# Substitutions in a nanobody against a bacterial lipoyl-binding domain

A small domain of strands and short loops poses an awkward chemical problem: its exposed nonpolar side chains lie among charges and backbone groups that are costly to strip of water. The target here was such a surface, from a bacterial lipoyl-binding domain-containing protein, and the binder was a nanobody (VHH). All structures and binding outcomes were predicted computationally, not measured.

Target sequence: MAEEIVEAPMRGRVIRVHVQSGSRVNEGDKICDIEALKLEVPILATVSGTVKTIHVSAGQTVEGGDPLAVIGE

Starting nanobody: DVQLVESGGGLVQAGGSLRLSCAASGFTFSNYAMYWGRQAPGKGREWVSGIFPNGRTKAYASSVKGRFTISRDNAKNTLYLQMNNLKPEDTALYYCAKEKEYNEYGGLEEEDFYWGQGTQVTVSS

Here is the predicted structure of the unmutated complex.
């Protein structure tokens, strides 16, 4: 089974991270929140699985397309 | 030609609800993130909410989070904003917006977006 990479949809600043490596998530669960355009953008798991990697922490700036998390089986 | 036509505004009592609609044409609606902005009297335009092409990722200004819900119907080329628990400070002209170009993050200048004519929301105390 291929791993799924959750990417930033746009440039922003990570406000908070809701999961860590080893967390179980369902599709639609929050991974993190970013602030972009003065809006809070929740970043949601695209598949159910186990979080293998979290690439970001609160306060970090990301660009569109940057990996935020990897979800596997 | 890009056209964005807002409707659904009106006068409502504080605590009330309204649902705004934005009919879109002149572009492939399902390919674009869509946004709501608003402008209160004597103030600059501010962003209220955004929704990404797949309809699942939704963003909100902190002042409306938990009260407003953005949605889209890609088959009908229509953007919606459900506004609940309205407050007098929500009084504004509400605009639908579409980016002129796809692209990476940039400035949020009015010139970077197509805007509708707006629909007035007035919340009385």
């Amino acid at each position: 089974m291929a791993e799924e990479i959750v990417e930033a949809p746009m440039r922003g600043r990570v406000i908070r991270v809701h999961v860590q490596s080893g967390s179980r998530v369902n599709e639609g669960d929050k991974i993190c929140d970013i602030e972009a355009l003065k809006l809070e953008v929740p970043i949601l798991a695209t598949v159910s699985g186990t979080v293998k990697t979290i690439h970001v922490s609160a306060g970090q700036t990301v660009e569109g397309g940057d990996p935020l998390a990897v979800i596997g089986e | 030609d890009v056209q964005l036509v807002e409707s659904g505004g009106g006068l409502v009592q504080a605590g009330g609800s309204l649902r705004l609609s934005c009919a879109a044409s002149g572009f492939t609606f399902s390919n674009y993130a869509m946004y709501w902005g608003r402008q209160a009297p004597g103030k600059g335009r501010e962003w209220v909410s955004g929704i990404f092409p797949n309809g699942r990722t939704k963003a909100y200004a902190s002042s409306v989070k938990g009260r407003f819900t953005i949605s889209r119907d890609n088959a009908k080329n229509t953007l919606y904003l459900q506004m609940n628990n309205l407050k007098p400070e929500d009084t504004a002209l509400y605009y639908c917006a579409k980016e002129k170009e796809y692209n990476e993050y940039g400035g949020l200048e009015e010139e970077d977006f197509y805007w509708g004519q707006g629909t007035q929301v007035t919340v009385s105390s």

Numbering ran sequentially along each chain, without an antibody scheme. Each step modified the best design so far, called the reference. The starting nanobody could not be placed on the target with confidence.

## Step 1: p.Phe52Trp/p.Leu108Ile

The predicted effect of p.Phe52Trp/p.Leu108Ile was about neutral, and the start remained the reference. Neither it nor this variant, with a larger ring in CDR2 and a differently branched side chain in CDR3, had a reliable pose to interpret.

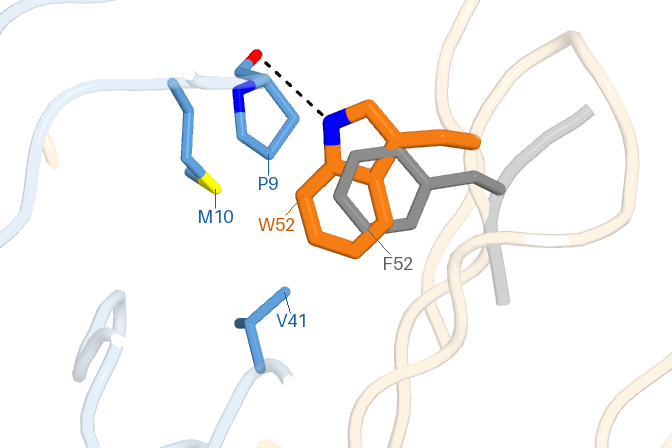
The p.Phe52Trp site, with the old side chain gray, the new one orange, and target Pro9, Met10 and Val41 blue. Dashes in these pictures mark polar contacts in a single prediction; the description keeps to bonds found in a majority of the models.

## Step 2: p.Glu104Pro/p.Gly107Glu

With p.Glu104Pro/p.Gly107Glu, the nanobody was a far better predicted binder and became the reference. A credible pose appeared, with Pro104 resting on target Gly64 and Glu107 grazing target Arg11. Adding proline and removing glycine may have stiffened CDR3 while moving its negative charge toward the arginine, but the two contributions could not be separated.

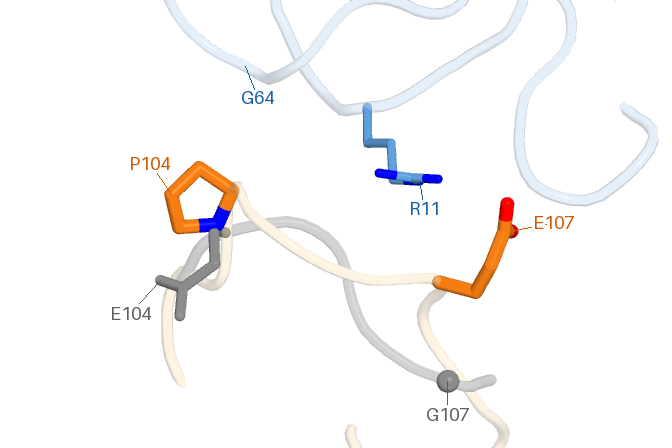
The p.Glu104Pro/p.Gly107Glu sites with target Arg11 and Gly64.

## Step 3: p.Tyr105Lys/p.Glu111Asp

The CDR3 pair p.Tyr105Lys/p.Glu111Asp was superior by the score and was carried forward. Lys105 only brushed target Glu63, as tyrosine had, and binder position 111 made no persistent contact in either form. Attraction between lysine and glutamate was plausible, though the contacts did not explain the gain.

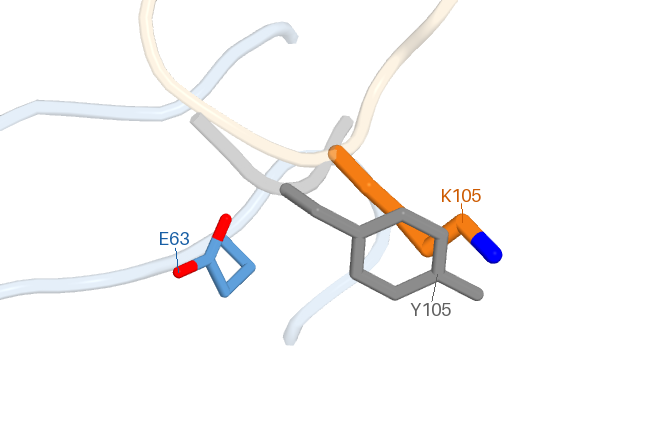
The p.Tyr105Lys site with target Glu63.

## Step 4: p.Gly50Tyr/p.Thr57Leu

Introducing p.Gly50Tyr/p.Thr57Leu into CDR2 gave a poorer predicted binder, which was dropped. Gly50 had skimmed target Leu39, whereas Tyr50 lay against target Met10. Leu57 packed against target Val41 and Ile43, replacing threonine's faint contacts with Val41, Pro42 and Leu44. However, binder Tyr35 lost its packing on target Leu39, as did binder Phe52 on target Val41, suggesting that the added bulk disturbed the existing fit.

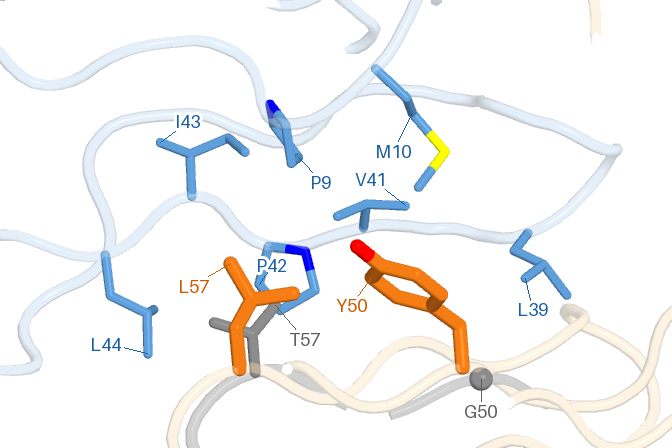
The p.Gly50Tyr/p.Thr57Leu sites with target residues including Met10, Leu39, Val41 and Ile43.

## Step 5: p.Thr57Pro/p.Leu108Gly

The predicted effect of p.Thr57Pro/p.Leu108Gly was strongly negative, so the reference stood. Thr57 had lightly touched target Val41, Pro42 and Leu44, and Leu108 target Met10 and Leu37, but the variant had no dependable pose. Since those contacts were slight, altered backbone preferences in CDR2 or CDR3 may have contributed.

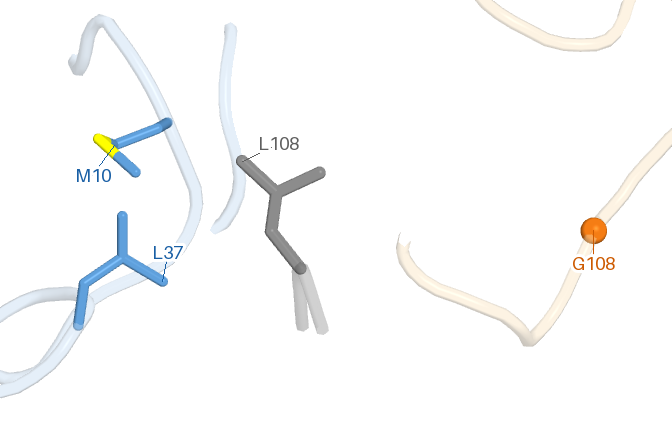
The p.Leu108Gly variant laid onto the reference pose, with target Met10 and Leu37.

## Step 6: p.Lys58Phe/p.Pro104Ser

By the score, p.Lys58Phe/p.Pro104Ser was far inferior, and it was discarded. In CDR2, Phe58 stayed as peripheral as lysine, grazing target Glu40 and Pro42 and now also Val41. In CDR3, Pro104 had offered target Gly64 both packing and a hydrogen bond between backbones, while Ser104 held no lasting contact. Proline's ring may have kept the loop in position for that bond.

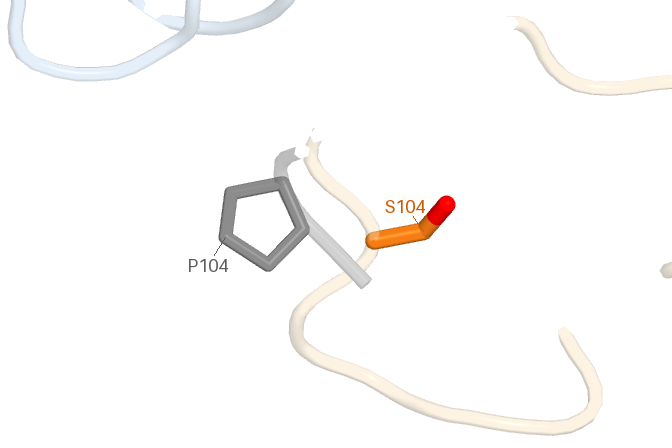
The p.Pro104Ser site, with the old binder laid onto the new pose and no target residue near enough to draw.

## Step 7: p.Pro104Gly/p.Leu108Phe

The variant p.Pro104Gly/p.Leu108Phe was a much poorer predicted binder and was not kept. Phe108 packed against target Met10 and Leu37 more fully than leucine had. Gly104, though, traded proline's packing and hydrogen bond for glancing contacts with target Arg11, Glu63 and Gly64, and binder Gly106 lost its backbone hydrogen bond to target Glu63. Extra nonpolar contact apparently could not offset a loosened CDR3.

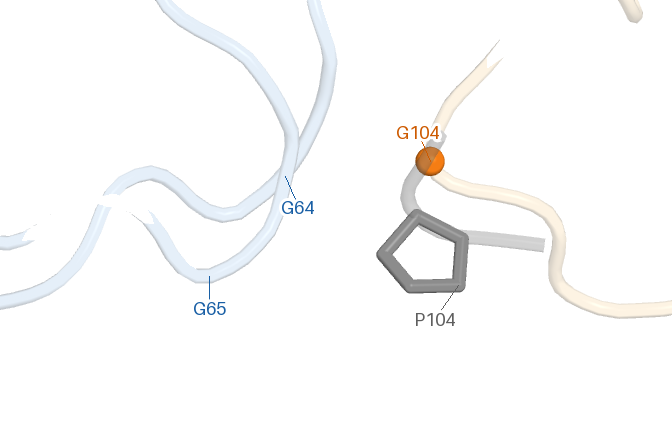
The p.Pro104Gly site with target Gly64 and Gly65.

## Step 8: p.Arg56Ile/p.Glu99Pro

For p.Arg56Ile/p.Glu99Pro the predicted effect was negative, leaving the reference unchanged. Arg56 in CDR2 had formed a salt bridge with target Glu27; the uncharged isoleucine merely brushed target Leu44. Position 99 in CDR3 had no stable target contact before or after, yet binder Pro104 lost its hydrogen bond and packing with target Gly64. Either the missing charge or a reshaped loop could have been responsible.

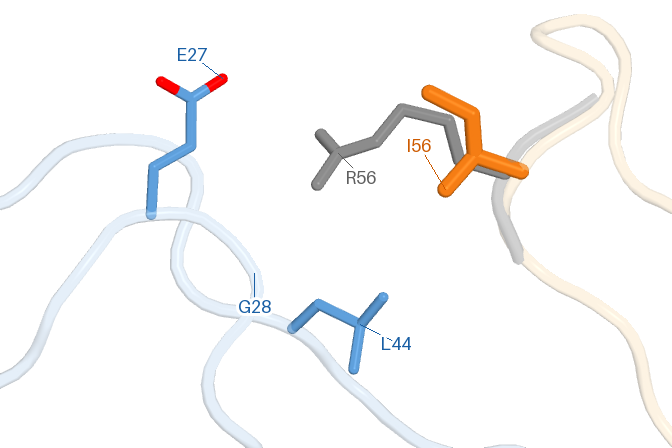
The p.Arg56Ile site with target Glu27, Gly28 and Leu44.

## Step 9: p.Tyr35Leu/p.Phe52Lys

The pair p.Tyr35Leu/p.Phe52Lys proved far inferior by the score and was set aside. Tyr35 in CDR1 had covered target Leu37 and Leu39, and Phe52 in CDR2 target Pro9 and Val41. Without these rings, no trustworthy pose remained. Leucine may have lacked reach, and lysine would probably have been costly to bury against this nonpolar patch.

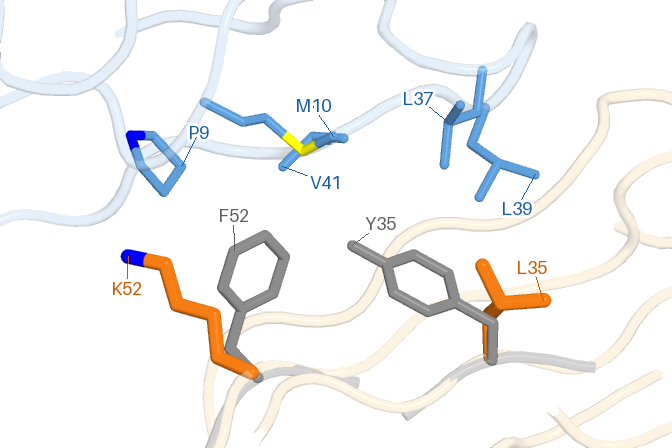
The p.Tyr35Leu/p.Phe52Lys variant laid onto the reference pose, with target Pro9, Met10, Leu37, Leu39 and Val41.

## Step 10: p.Arg56Ile/p.Leu108Thr

Combining p.Arg56Ile/p.Leu108Thr produced a far poorer predicted binder, and the reference was retained. Ile56 again exchanged the salt bridge to target Glu27 for a faint contact with Leu44. Thr108 packed against target Leu37, where leucine had grazed Met10 and Leu37, but the backbone bond from binder Gly106 to target Glu63 disappeared. Polar losses in both loops may have added up.

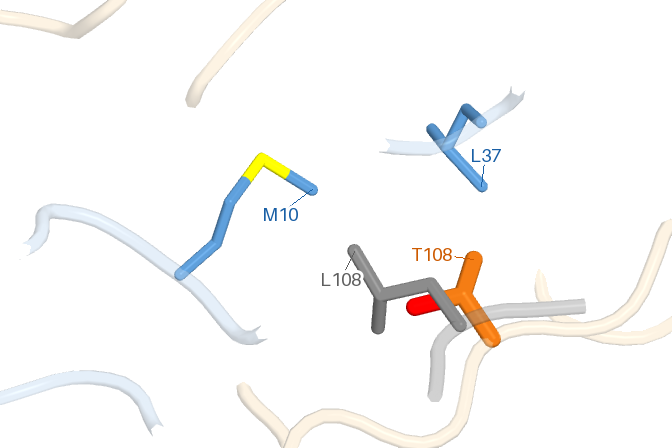
The p.Leu108Thr site with target Met10 and Leu37.

## Step 11: p.Glu107Pro/p.Asp111Glu

In CDR3, p.Glu107Pro/p.Asp111Glu had a large negative predicted effect and was not adopted. Glu107 had just reached target Arg11, whereas Pro107 skimmed target Leu37, and neighbouring binder Gly106 lost its hydrogen bond to target Glu63. Binder position 111 still made no regular contact. Proline removed a complementary charge and may have bent the loop, although the reversion at 111 could also have mattered.

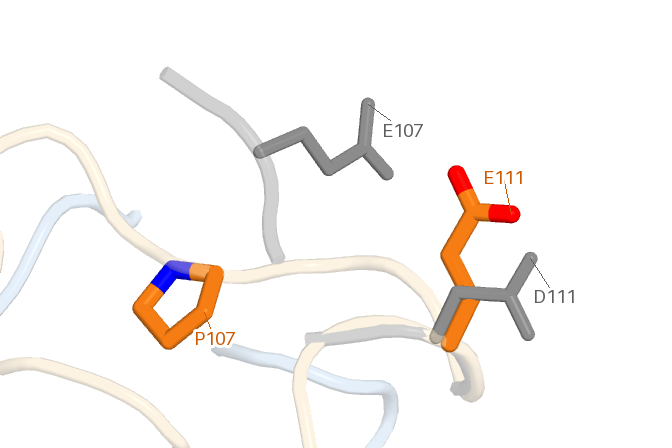
The p.Glu107Pro/p.Asp111Glu sites, with the old binder laid onto the new pose and no target residue near enough to draw.

## Step 12: p.Phe52Tyr/p.Gly106Arg

The design carrying p.Phe52Tyr/p.Gly106Arg was greatly inferior by the score and was dropped. Tyr52 kept the packing on target Pro9 and Val41 and added Met10. Arg106 lacked glycine's backbone bond to target Glu63 and grazed the like-charged target Arg11, which suggested trouble in CDR3. New packing of binder Glu107 on that arginine did not compensate, nor did the separation of binder Lys65 from target Lys30.

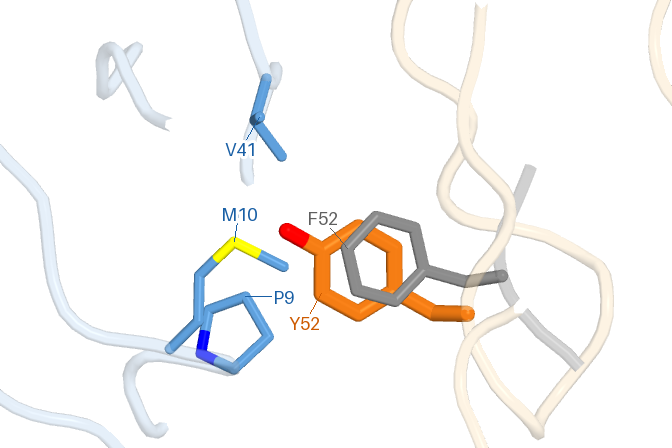
The p.Phe52Tyr site with target Pro9, Met10 and Val41.

## Step 13: p.Gly50Ile/p.Glu99Leu

The variant p.Gly50Ile/p.Glu99Leu was a better predicted binder and became the reference. Ile50 in CDR2 packed against target Leu39, which glycine had scarcely reached, while Leu99 in CDR3, like glutamate, had no consistent target contact. Binder Leu108 settled onto target Leu37, and binder Lys65 no longer sat near target Lys30.

In exchange, binder Tyr35 stopped packing on target Leu39, and binder Tyr60 lost a backbone hydrogen bond with target Glu40. Filling the space beside Leu39 plausibly outweighed these losses, though an indirect benefit from Leu99 remained possible.

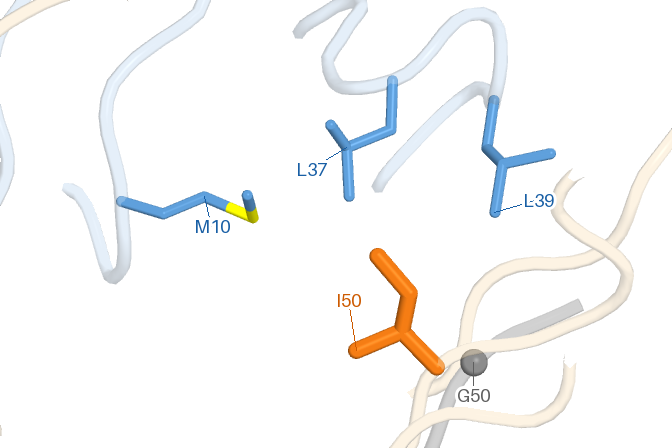
The p.Gly50Ile site with target Met10, Leu37 and Leu39.

## Step 14: p.Leu108Tyr/p.Phe113Val

The predicted effect of p.Leu108Tyr/p.Phe113Val was severely negative, and neither substitution was kept. Both CDR3 residues had met target Leu37, Leu108 closely and Phe113 marginally, and the variant could not be placed reliably. Tyrosine may have crowded this spot, or valine may have left the loop's base poorly supported.

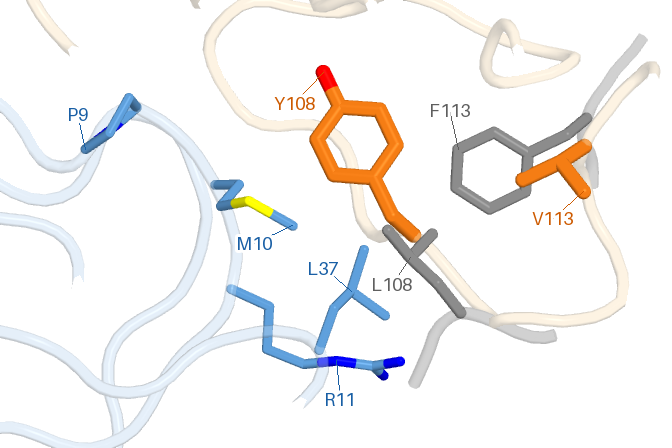
The p.Leu108Tyr/p.Phe113Val sites with target Pro9, Met10, Arg11 and Leu37.

## Step 15: p.Phe52Met/p.Lys58Val

With p.Phe52Met/p.Lys58Val in CDR2, the design was inferior by the score, so the reference held. Phe52 had spanned target Pro9, Met10 and Val41, but methionine retained only Pro9, while binder Tyr35 picked up Met10. Val58 brushed target Pro42 as lysine had. A flexible chain seemed to cover this patch less well than a flat ring.

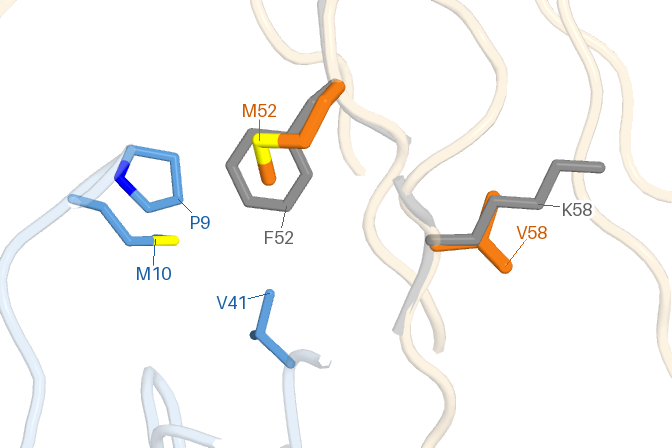
The p.Phe52Met/p.Lys58Val sites with target Pro9, Met10 and Val41.

## Step 16: p.Ala59Tyr/p.Gly106Tyr

Introducing p.Ala59Tyr/p.Gly106Tyr gave a much poorer predicted binder, which was discarded. Ala59 in CDR2 had fitted against target Leu39 and Val41, and Gly106 in CDR3 had lightly touched target Arg11 and Glu63. The pose became uncertain, probably because one or both sites had no room for tyrosine.

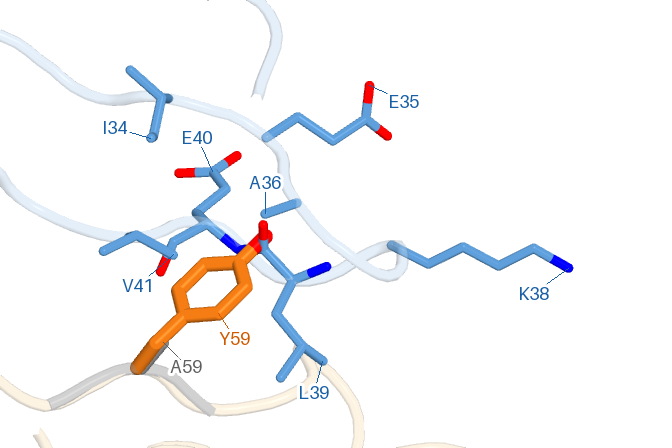
The p.Ala59Tyr variant laid onto the reference pose, with target residues including Leu39, Glu40 and Val41.

## Step 17: p.Ile50Val/p.Phe52Leu

The CDR2 pair p.Ile50Val/p.Phe52Leu had a negative predicted effect and was not retained. Val50 still packed against target Leu39, but Leu52 kept only target Pro9, giving up Met10 and Val41. Binder Ala59 lost its packing on target Leu39, while binder Thr57 gained some on target Pro42. The smaller side chains presumably left the nonpolar surface less well covered.

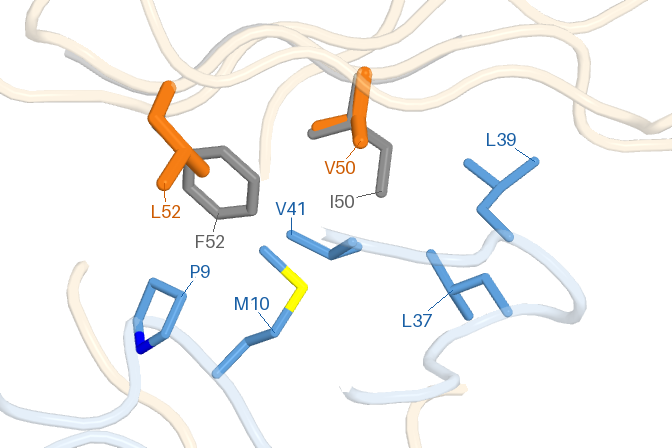
The p.Ile50Val/p.Phe52Leu sites with target Pro9, Met10, Leu37, Leu39 and Val41.

## The resulting design

The best design was the reference from step 13, a far better predicted binder than the start, with a confidently modelled interface. It carried p.Gly50Ile/p.Glu99Leu/p.Glu104Pro/p.Tyr105Lys/p.Gly107Glu/p.Glu111Asp.

Final nanobody: DVQLVESGGGLVQAGGSLRLSCAASGFTFSNYAMYWGRQAPGKGREWVSIIFPNGRTKAYASSVKGRFTISRDNAKNTLYLQMNNLKPEDTALYYCAKLKEYNPKGELEEDDFYWGQGTQVTVSS

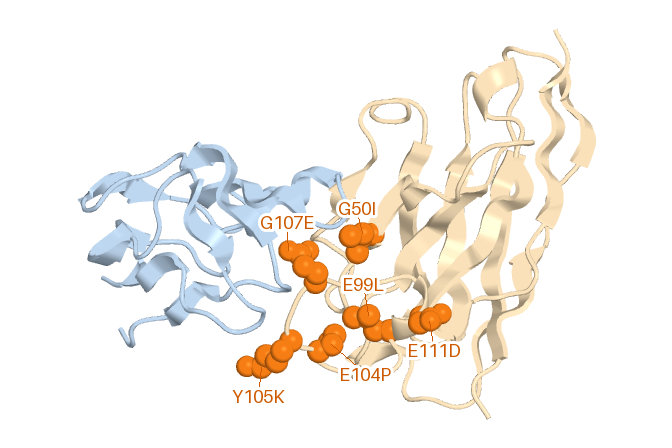
The whole final complex, with the target pale blue, the binder pale orange, and side chains differing from the start as orange spheres.

## What the predictions favored

The predictions favored close nonpolar cover of target Pro9, Met10, Leu37, Leu39 and Val41. Binder Tyr35 and Leu108 met Leu37, Ile50 met Leu39, and framework Trp47 bridged both. The binder's small Ala59 fitted against Leu39 and Val41, and its aromatic Phe52 spanned Pro9, Met10 and Val41.

In CDR3, they favored proline at 104, glycine at 106 and an acidic residue at 107. In the final model, binder Glu107 formed a salt bridge with target Arg11, and it was binder Asn103 that packed on target Gly64, so Pro104 may have served mainly to shape the loop.

Because substitutions came in pairs, what to avoid was an inference. Designs fared worse with tyrosine at binder position 50 or 59, a nonaromatic residue at 52, isoleucine in place of Arg56, a replacement for Pro104, bulk at 106, or a small, polar or aromatic residue at 108. Added contact was not enough by itself: the predictions favored filling space beside the target's leucines while preserving the ring at 52 and the shape of CDR3.